# An antibody Fv against a YlxR family protein

An arginine on one of the target's helices sits among the antibody's light-chain loops, offering a positive charge and a long, flexible side chain. The target is a YlxR family protein from Candidatus Fimimonas, possibly a single domain of it. Every structure and binding outcome here is a computational prediction, and none comes from an assay.

Target: MKNKIPQRMCVSCRNMFPKNQLVRLVATESGVKVDGTGKMSGRGVYLCKNRQCIQRAAKNKGFERAHGFAVTEQLQQELEKLIEK

Starting Fv: VH: EVQLQESGPSLVKPSQTLSLTCSVTGDSVTRIHWSWIRKFPGNKLEYMGYISVYGITLYHPSLKSRISITRDTSKNQHYLQLSSVTTEDTATYYCANGMNWYWGEGTLVTVSA VL: DIVLTQSPATLSVTPGDSVSLSCRASQSISSFLHWYQQKSHESPRLLIKYASELESGIPSRFSGSGSGTDFTLSINSVETEDFGMYFCQQSLEDLLTFGGGTKLEIK

Predicted complex (target, then binder):
């Protein structure tokens, strides 16, 4: 029996990946935050840990309409620091 | 390693509904952003729309009143329906899988009386 | 909608020539530009993704450059198998769009 890691869709490229290959973003009352633990309460979306997917999420005009939040310049900078590590 | 195959009638009469099936096989079946594209005579490509794994659709604005894209994830199939066709809908129809740019072989559909 | 304009419409060359194909976007699309080749009776084949990333299995004589609005596909020393249609495609917006194509043909 093979082990299965739950699959999630990257909201930017719309492909499915094992959850541990993605970063989770959670909408909170104070804005959207990166969920480093995977345990933050709230509605979450997932994003590939790469520059192309992060940049697309920030620049895609339909993104906020589809997901209810925007990838602001500050959030984009935070996400890009994660892929440098 | 992903393979996509279109199937359906090659000839459709004006005013009828064009119905095509895309069958998907291979290791990347978990990449399920399922699209339809068509190529007109004269080599013009048009992105018709997609359906996501969660059932969210997006359609080209010029087709929105006539197009339906649906899927059956248990069969790894997705479907195109285009109603009220005219001769302007004659094209080679391709299915494609997500941003991974896998394309089917294409099927020519001629709309003719 | 993001309009992609390819030029020239037709490019006639002799095998061994080096060529450049142009794709211009109506608004900035960063590097979300991809290049396809389509030969007669075949489906499109991805050559370059994200403006400059060569797809696995594509000969190294193909290369891409550009960002923003101006993009170039270069073929260094054209081979007879390279003749056919070339399309650019943007993926910044969910409604994907294609350029009108460049036909590469033997002189």
């Amino acid at each position: 029996m093979k082990n299965k890691i739950p699959q999630r869709m990257c909201v930017s490229c719309r492909n499915m990946f094992p959850k541990n290959q993605l970063v989770r973003l959670v909408a909170t009352e104070s804005g959207v935050k990166v969920d480093g633990t995977g345990k933050m309460s709230g509605r979450g979306v997932y994003l590939c840990k790469n520059r192309q997917c992060i940049q697309r999420a920030a620049k895609n005009k339909g993104f906020e309409r589809a997901h209810g939040f925007a990838v602001t310049e500050q959030l984009q900078q935070e996400l890009e620091k994660l892929i440098e590590k | 390693e992903v393979q996509l195959q279109e199937s359906g009638p090659s000839l459709v009469k004006p005013s009828q509904t064009l119905s095509l099936t895309c069958s998907v096989t291979g290791d990347s079946v978990t990449r399920i952003h399922w699209s339809w594209i068509r190529k007109f005579p004269g080599n013009k490509l048009e992105y018709m729309g997609y359906i996501s794994v969660y059932g969210i659709t997006l359609y080209h604005p010029s087709l929105k009143s006539r197009i339906s894209i649906t899927r059956d994830t248990s069969k790894n199939q997705h479907y195109l329906q285009l109603s009220s066709v005219t001769t302007e809908d004659t094209a080679t129809y391709y299915c494609a899988n997500g941003m991974n740019w896998y394309w089917g072989e294409g099927t020519l559909v001629t709309v003719s009386a | 909608d993001i309009v992609l304009t390819q030029s020239p419409a037709t490019l006639s060359v002799t095998p061994g020539d080096s060529v450049s194909l142009s794709c211009r976007a109506s608004q900035s699309i960063s590097s979300f530009l991809h290049w396809y080749q389509q030969k007669s009776h075949e489906s499109p084949r991805l050559l370059i993704k994200y403006a400059s990333e060569l797809e696995s299995g594509i000969p190294s004589r193909f290369s891409g450059s550009g960002s923003g609005t101006d993009f170039t596909l270069s073929i260094n020393s054209v081979e007879t198998e390279d003749f056919g249609m070339y399309f650019c495609q943007q993926s910044l917006e969910d409604l994907l769009t294609f350029g009108g194509g460049t036909k590469l043909e033997i002189k």

Numbering runs sequentially along each chain. The helical arginine, Arg56, lies near target Gln52, Gln55 and Lys59, while the heavy chain faces strand residues Met9, Arg14, Asn15 and Met16. Each design is made from and compared with the incumbent, the best so far.

## The heavy chain along the strands

Heavy-chain I32E, in CDR-H1, is predicted to bind far more loosely than the incumbent. Ile32 packs against target Met16, and a carboxylate may be a poor substitute there. The variant has no reliable pose, so the cause is uncertain.

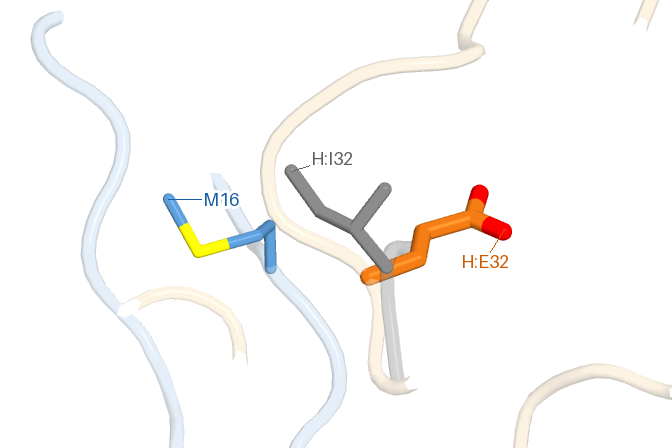
Heavy-chain I32E overlaid on the earlier pose near target Met16, with the old side chain gray, the new one orange and target residues blue. In every panel, a dashed line is a polar contact in that particular model; the text follows the consensus of the predictions, so the two can differ.

One would expect heavy-chain V53P, in CDR-H2, to bind more tightly. Valine only grazes target Met9 and Met16, whereas proline packs against both and against Arg14. Hydrogen bonds also appear from heavy-chain Arg31, His33 and Tyr54 to target Met16, Asn15 and Met9, respectively, each involving backbone. The rigid ring may help seat both loops along the strands. This design becomes the incumbent.

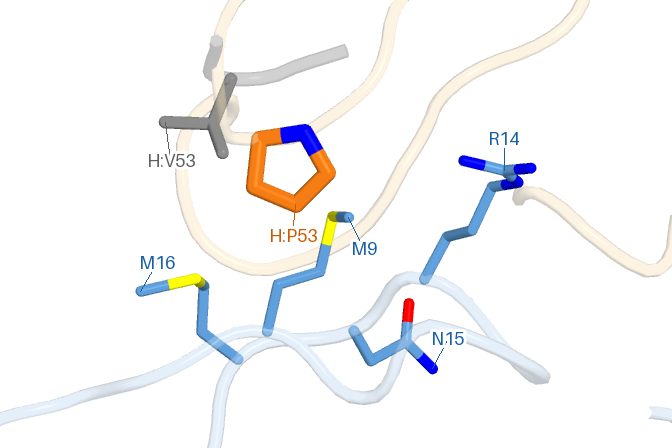
Heavy-chain V53P with target Met9, Arg14, Asn15 and Met16.

## Around the target's Arg14 and Arg56

With light-chain D94H, in CDR-L3, binding is expected to fall sharply. Asp94 forms salt bridges with target Arg14 and Arg56 and a hydrogen bond with Asn60. Histidine cannot supply the negative charge, a plausible reason, though the variant yields no dependable pose to inspect.

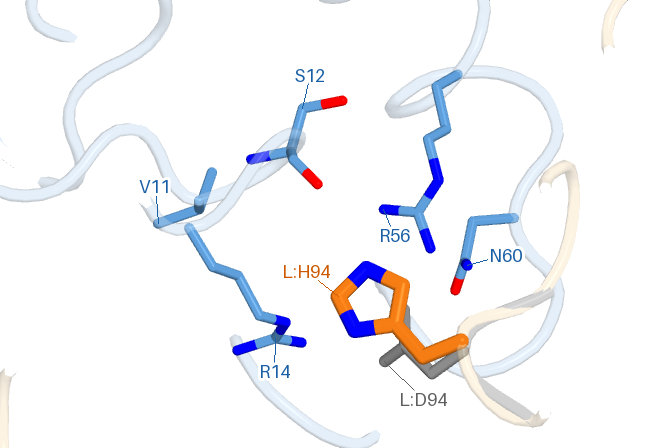
Light-chain D94H overlaid on the earlier pose near target Arg14, Arg56 and Asn60.

Heavy-chain T30D, I32F and Y50L together give a much looser predicted binder. Thr30 brushes target Met16 and Ile32 now rests on Asn15, but neither replacement keeps a steady contact. Leu50 hardly reaches target Arg14, which tyrosine both packs against and hydrogen-bonds. Heavy-chain Met99 gains packing on target Cys13, while light-chain Glu93 loses Lys61. No single swap can be blamed.

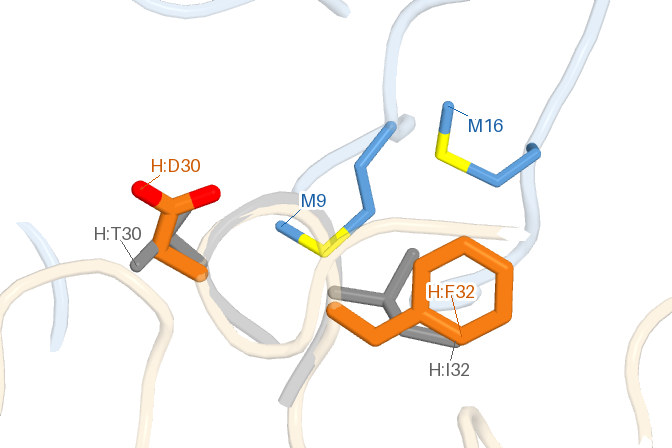
Heavy-chain I32F and T30D near target Met9 and Met16, with the old binder overlaid on the new pose.

Light-chain S91D with L96V, both in CDR-L3, should bind more tightly by prediction. Asp91 keeps serine's backbone hydrogen bond to target Arg56 and adds a salt bridge, while light-chain Leu92 loses its hydrogen bond and Asp94 its salt bridge to that arginine. Position 96 has no steady target contact either way. The new charge pairing may help, but neither swap is tested alone. Both are carried forward.

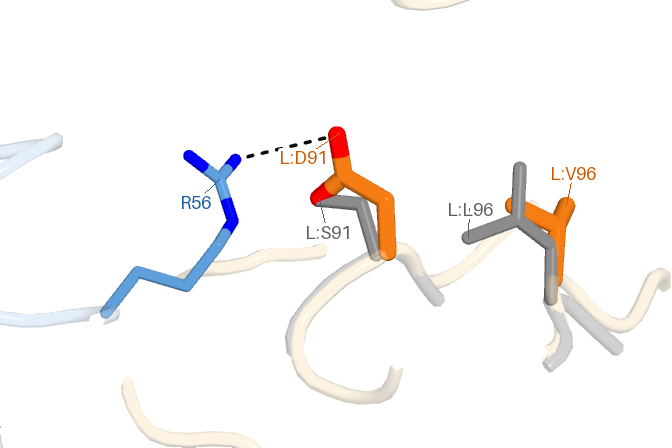
Light-chain S91D and L96V with target Arg56.

Light-chain L92I is expected to lower binding relative to this incumbent. Leucine packs on target Arg56 and Lys59, and its backbone hydrogen-bonds to Asn60. Isoleucine retains only the Lys59 contact, suggesting that branching nearer the backbone fits this spot less well.

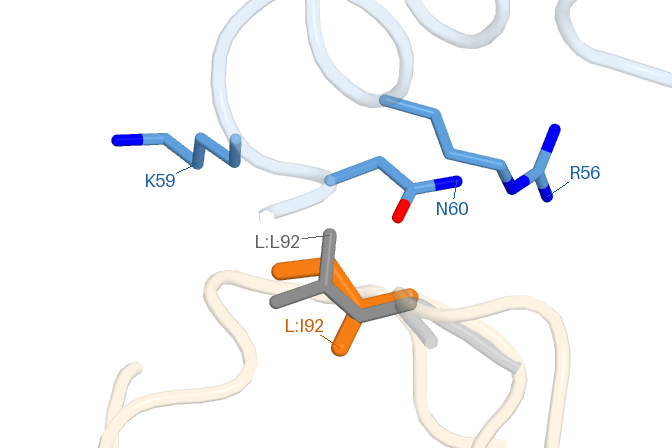
Light-chain L92I with target Arg56, Lys59 and Asn60.

## CDR-H1, CDR-H2 and CDR-L3

Heavy-chain T30R with R31T likely binds more loosely, according to the model. Position 30 only skims target Met16 before and after. Arg31 shares a backbone-to-backbone hydrogen bond with Met16, which Thr31 reduces to a glancing contact. Side chains may therefore matter here through how they position the loop.

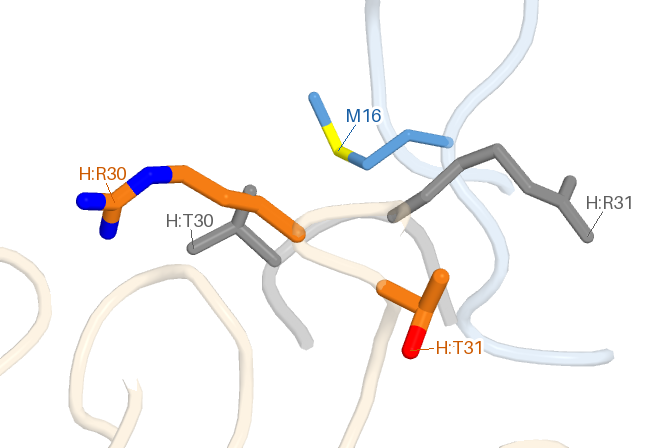
Heavy-chain R31T and T30R with target Met16.

One would expect light-chain D91N with L92F to bind much more weakly. Asparagine removes the charge paired with target Arg56, and phenylalanine puts a bulky ring where leucine fits against Arg56 and Lys59. No trustworthy pose emerges to show which change matters.

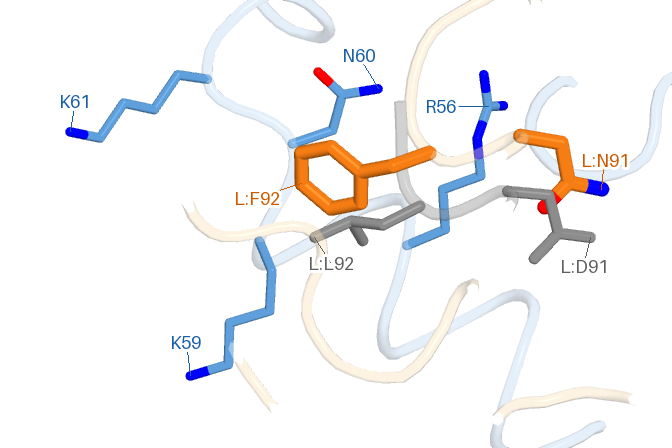
Light-chain L92F and D91N with target Arg56, Lys59, Asn60 and Lys61.

Once heavy-chain I32R, H33A and S52N are made together, binding is expected to increase. Arg32 hydrogen-bonds to target Asn15, where isoleucine only packs. Ala33 gives up histidine's hydrogen bonds to target Cys13 and Asn15, but still packs on Arg14 and pairs with it backbone to backbone. Asn52 packs on target Met9, which serine scarcely reaches. A closer fit to the strands may explain the gain, and all three swaps enter the incumbent.

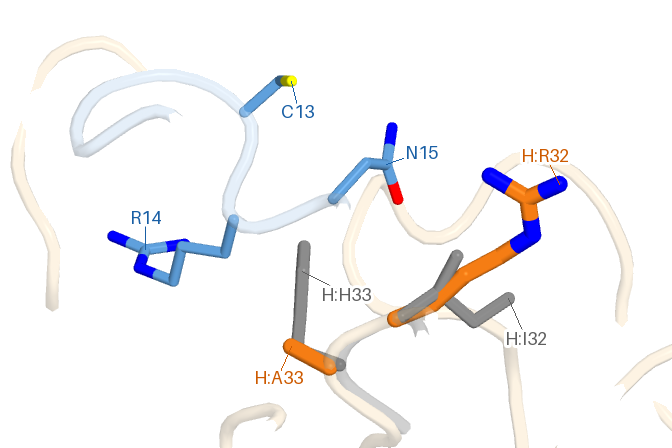
Heavy-chain H33A and I32R with target Cys13, Arg14 and Asn15.

Heavy-chain Y50V with P53M is predicted to be far looser. The swaps remove the tyrosine that holds target Arg14 and the proline that nestles against Met9, Arg14 and Met16. Either loss could unsettle CDR-H2, but the pose is too uncertain to tell.

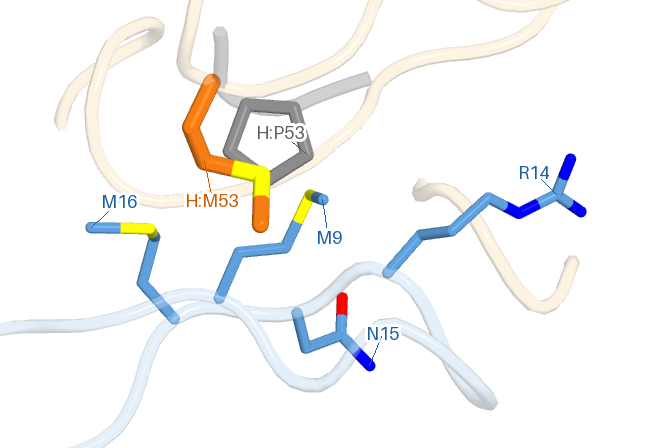
Heavy-chain P53M with target Met9, Arg14, Asn15 and Met16.

## The helical face and its neighbors

One would expect light-chain S30W, in CDR-L1, to bind about as tightly as the incumbent. Tryptophan packs against target Lys59, which serine now just brushes. The added contact apparently buys little, and the swap is not kept.

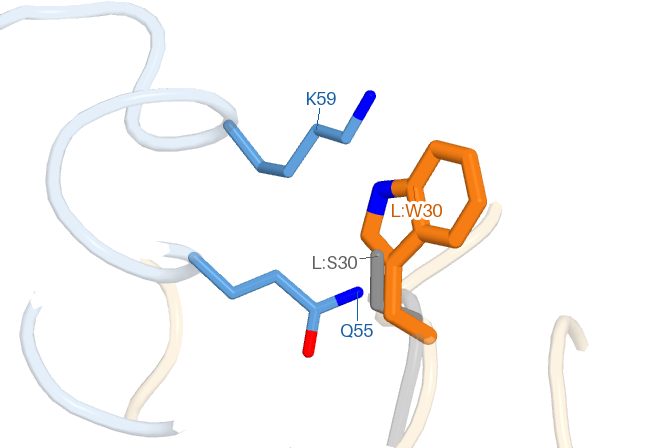
Light-chain S30W with target Gln55 and Lys59.

With heavy-chain Y50H and light-chain D91L, binding is expected to stay roughly level. His50 still packs on target Arg14 but lacks tyrosine's hydrogen bond. Leu91 keeps the backbone hydrogen bond to target Arg56 without the salt bridge. The contacts do not explain why these losses cost so little, but neither interaction appears indispensable. The incumbent stays.

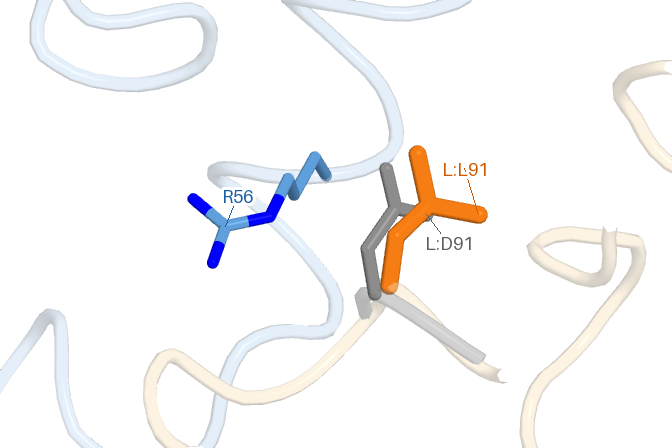
Light-chain D91L with target Arg56.

Light-chain S30K with F32Y is modelled as a much looser binder. Lys30 packs on target Lys59, more contact than serine makes. Phe32 packs on target Gln52, Gln55 and Arg56; tyrosine keeps the latter two and hydrogen-bonds to the backbone of Gln52 and Arg56. Meanwhile, light-chain Glu93 loses its hold on target Lys61. Like charges may repel, or the new hydroxyl may shift the pose.

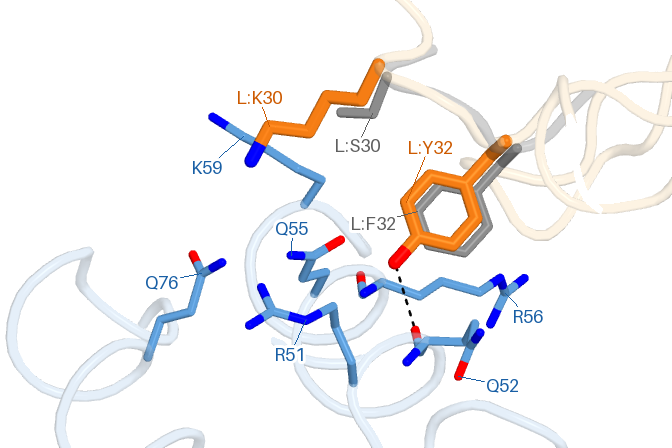
Light-chain F32Y and S30K with target Gln52, Gln55, Arg56 and Lys59.

One would expect light-chain D91W, E93Q and D94W together to bind far more weakly. Trp91 trades the salt bridge to target Arg56 for packing and keeps the backbone hydrogen bond. Gln93 preserves glutamate's contacts with target Asn60 and Lys61. Trp94 loses the Arg14 salt bridge and Asn60 hydrogen bond, leaving only faint contacts. That loss echoes D94H, although here three negative charges disappear at once opposite a basic surface.

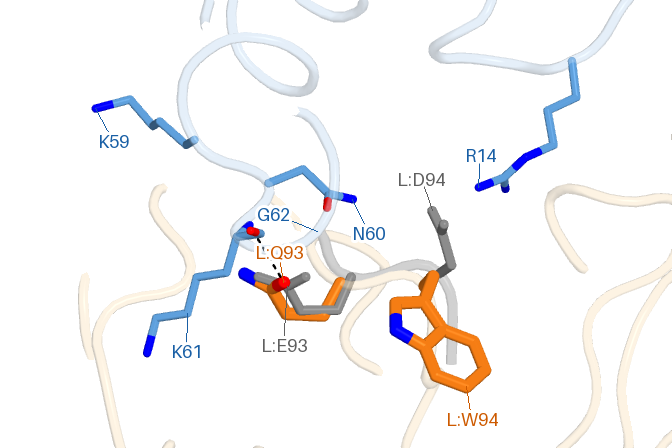
Light-chain E93Q and D94W with target Arg14, Asn60 and Lys61.

Once light-chain S30Q, Y50S and E93D are combined, binding is expected to decrease. Gln30 adds packing on target Lys59. In CDR-L2, Ser50 replaces tyrosine's packing on target Gln52 with a hydrogen bond, while light-chain Glu53 loses its own bond to Gln52. Asp93, shorter than glutamate, loses target Lys61 and only grazes Asn60. Reduced reach may contribute, but the effects cannot be separated.

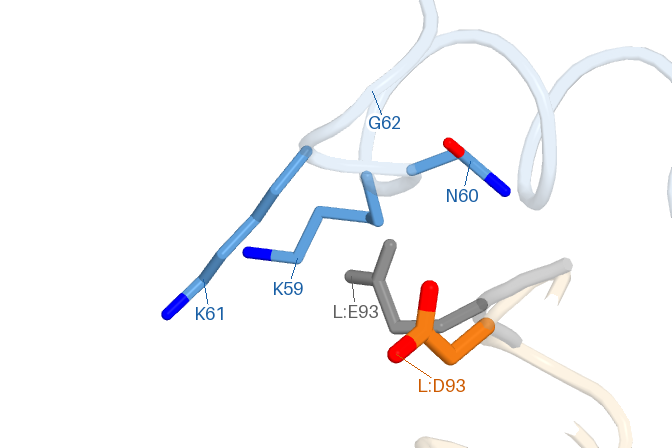
Light-chain E93D with target Lys59, Asn60 and Lys61.

## The whole interface

The best design carries heavy-chain I32R, H33A, S52N and V53P with light-chain S91D and L96V. It is predicted to bind far more tightly than the starting Fv, with a confidently modelled interface.

Final Fv: VH: EVQLQESGPSLVKPSQTLSLTCSVTGDSVTRRAWSWIRKFPGNKLEYMGYINPYGITLYHPSLKSRISITRDTSKNQHYLQLSSVTTEDTATYYCANGMNWYWGEGTLVTVSA VL: DIVLTQSPATLSVTPGDSVSLSCRASQSISSFLHWYQQKSHESPRLLIKYASELESGIPSRFSGSGSGTDFTLSINSVETEDFGMYFCQQDLEDLVTFGGGTKLEIK

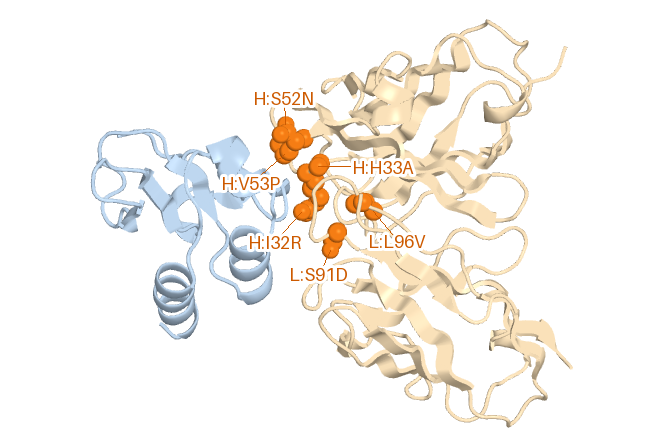
The final complex, with the target pale blue, the binder pale orange and side chains that differ from the start as orange spheres.

Along the target's strands, the predictions favor a compact proline at heavy-chain 53 against Met9, Arg14 and Met16, with CDR-H1 close enough for backbone pairing. Heavy-chain Arg32, Ala33 and Asn52 are favored as a set, alongside Arg31. Heavy-chain 50 appears to suit an aromatic ring against target Arg14, since leucine and valine occur only in much poorer combinations.

On the light chain, they favor the carboxylate of Asp94 at target Arg14 and Asn60, leucine at 92 against Arg56 and Lys59, and a side chain at 93 long enough to reach Lys61. Light-chain Asp91 pairs with target Arg56, though its charge seems negotiable. Light-chain Phe32 and Tyr50 are worth keeping against the helix, while extra bulk at light-chain 30 brings no evident gain. The predictions argue against glutamate at heavy-chain 32, isoleucine at light-chain 92 and giving up the acid at light-chain 94.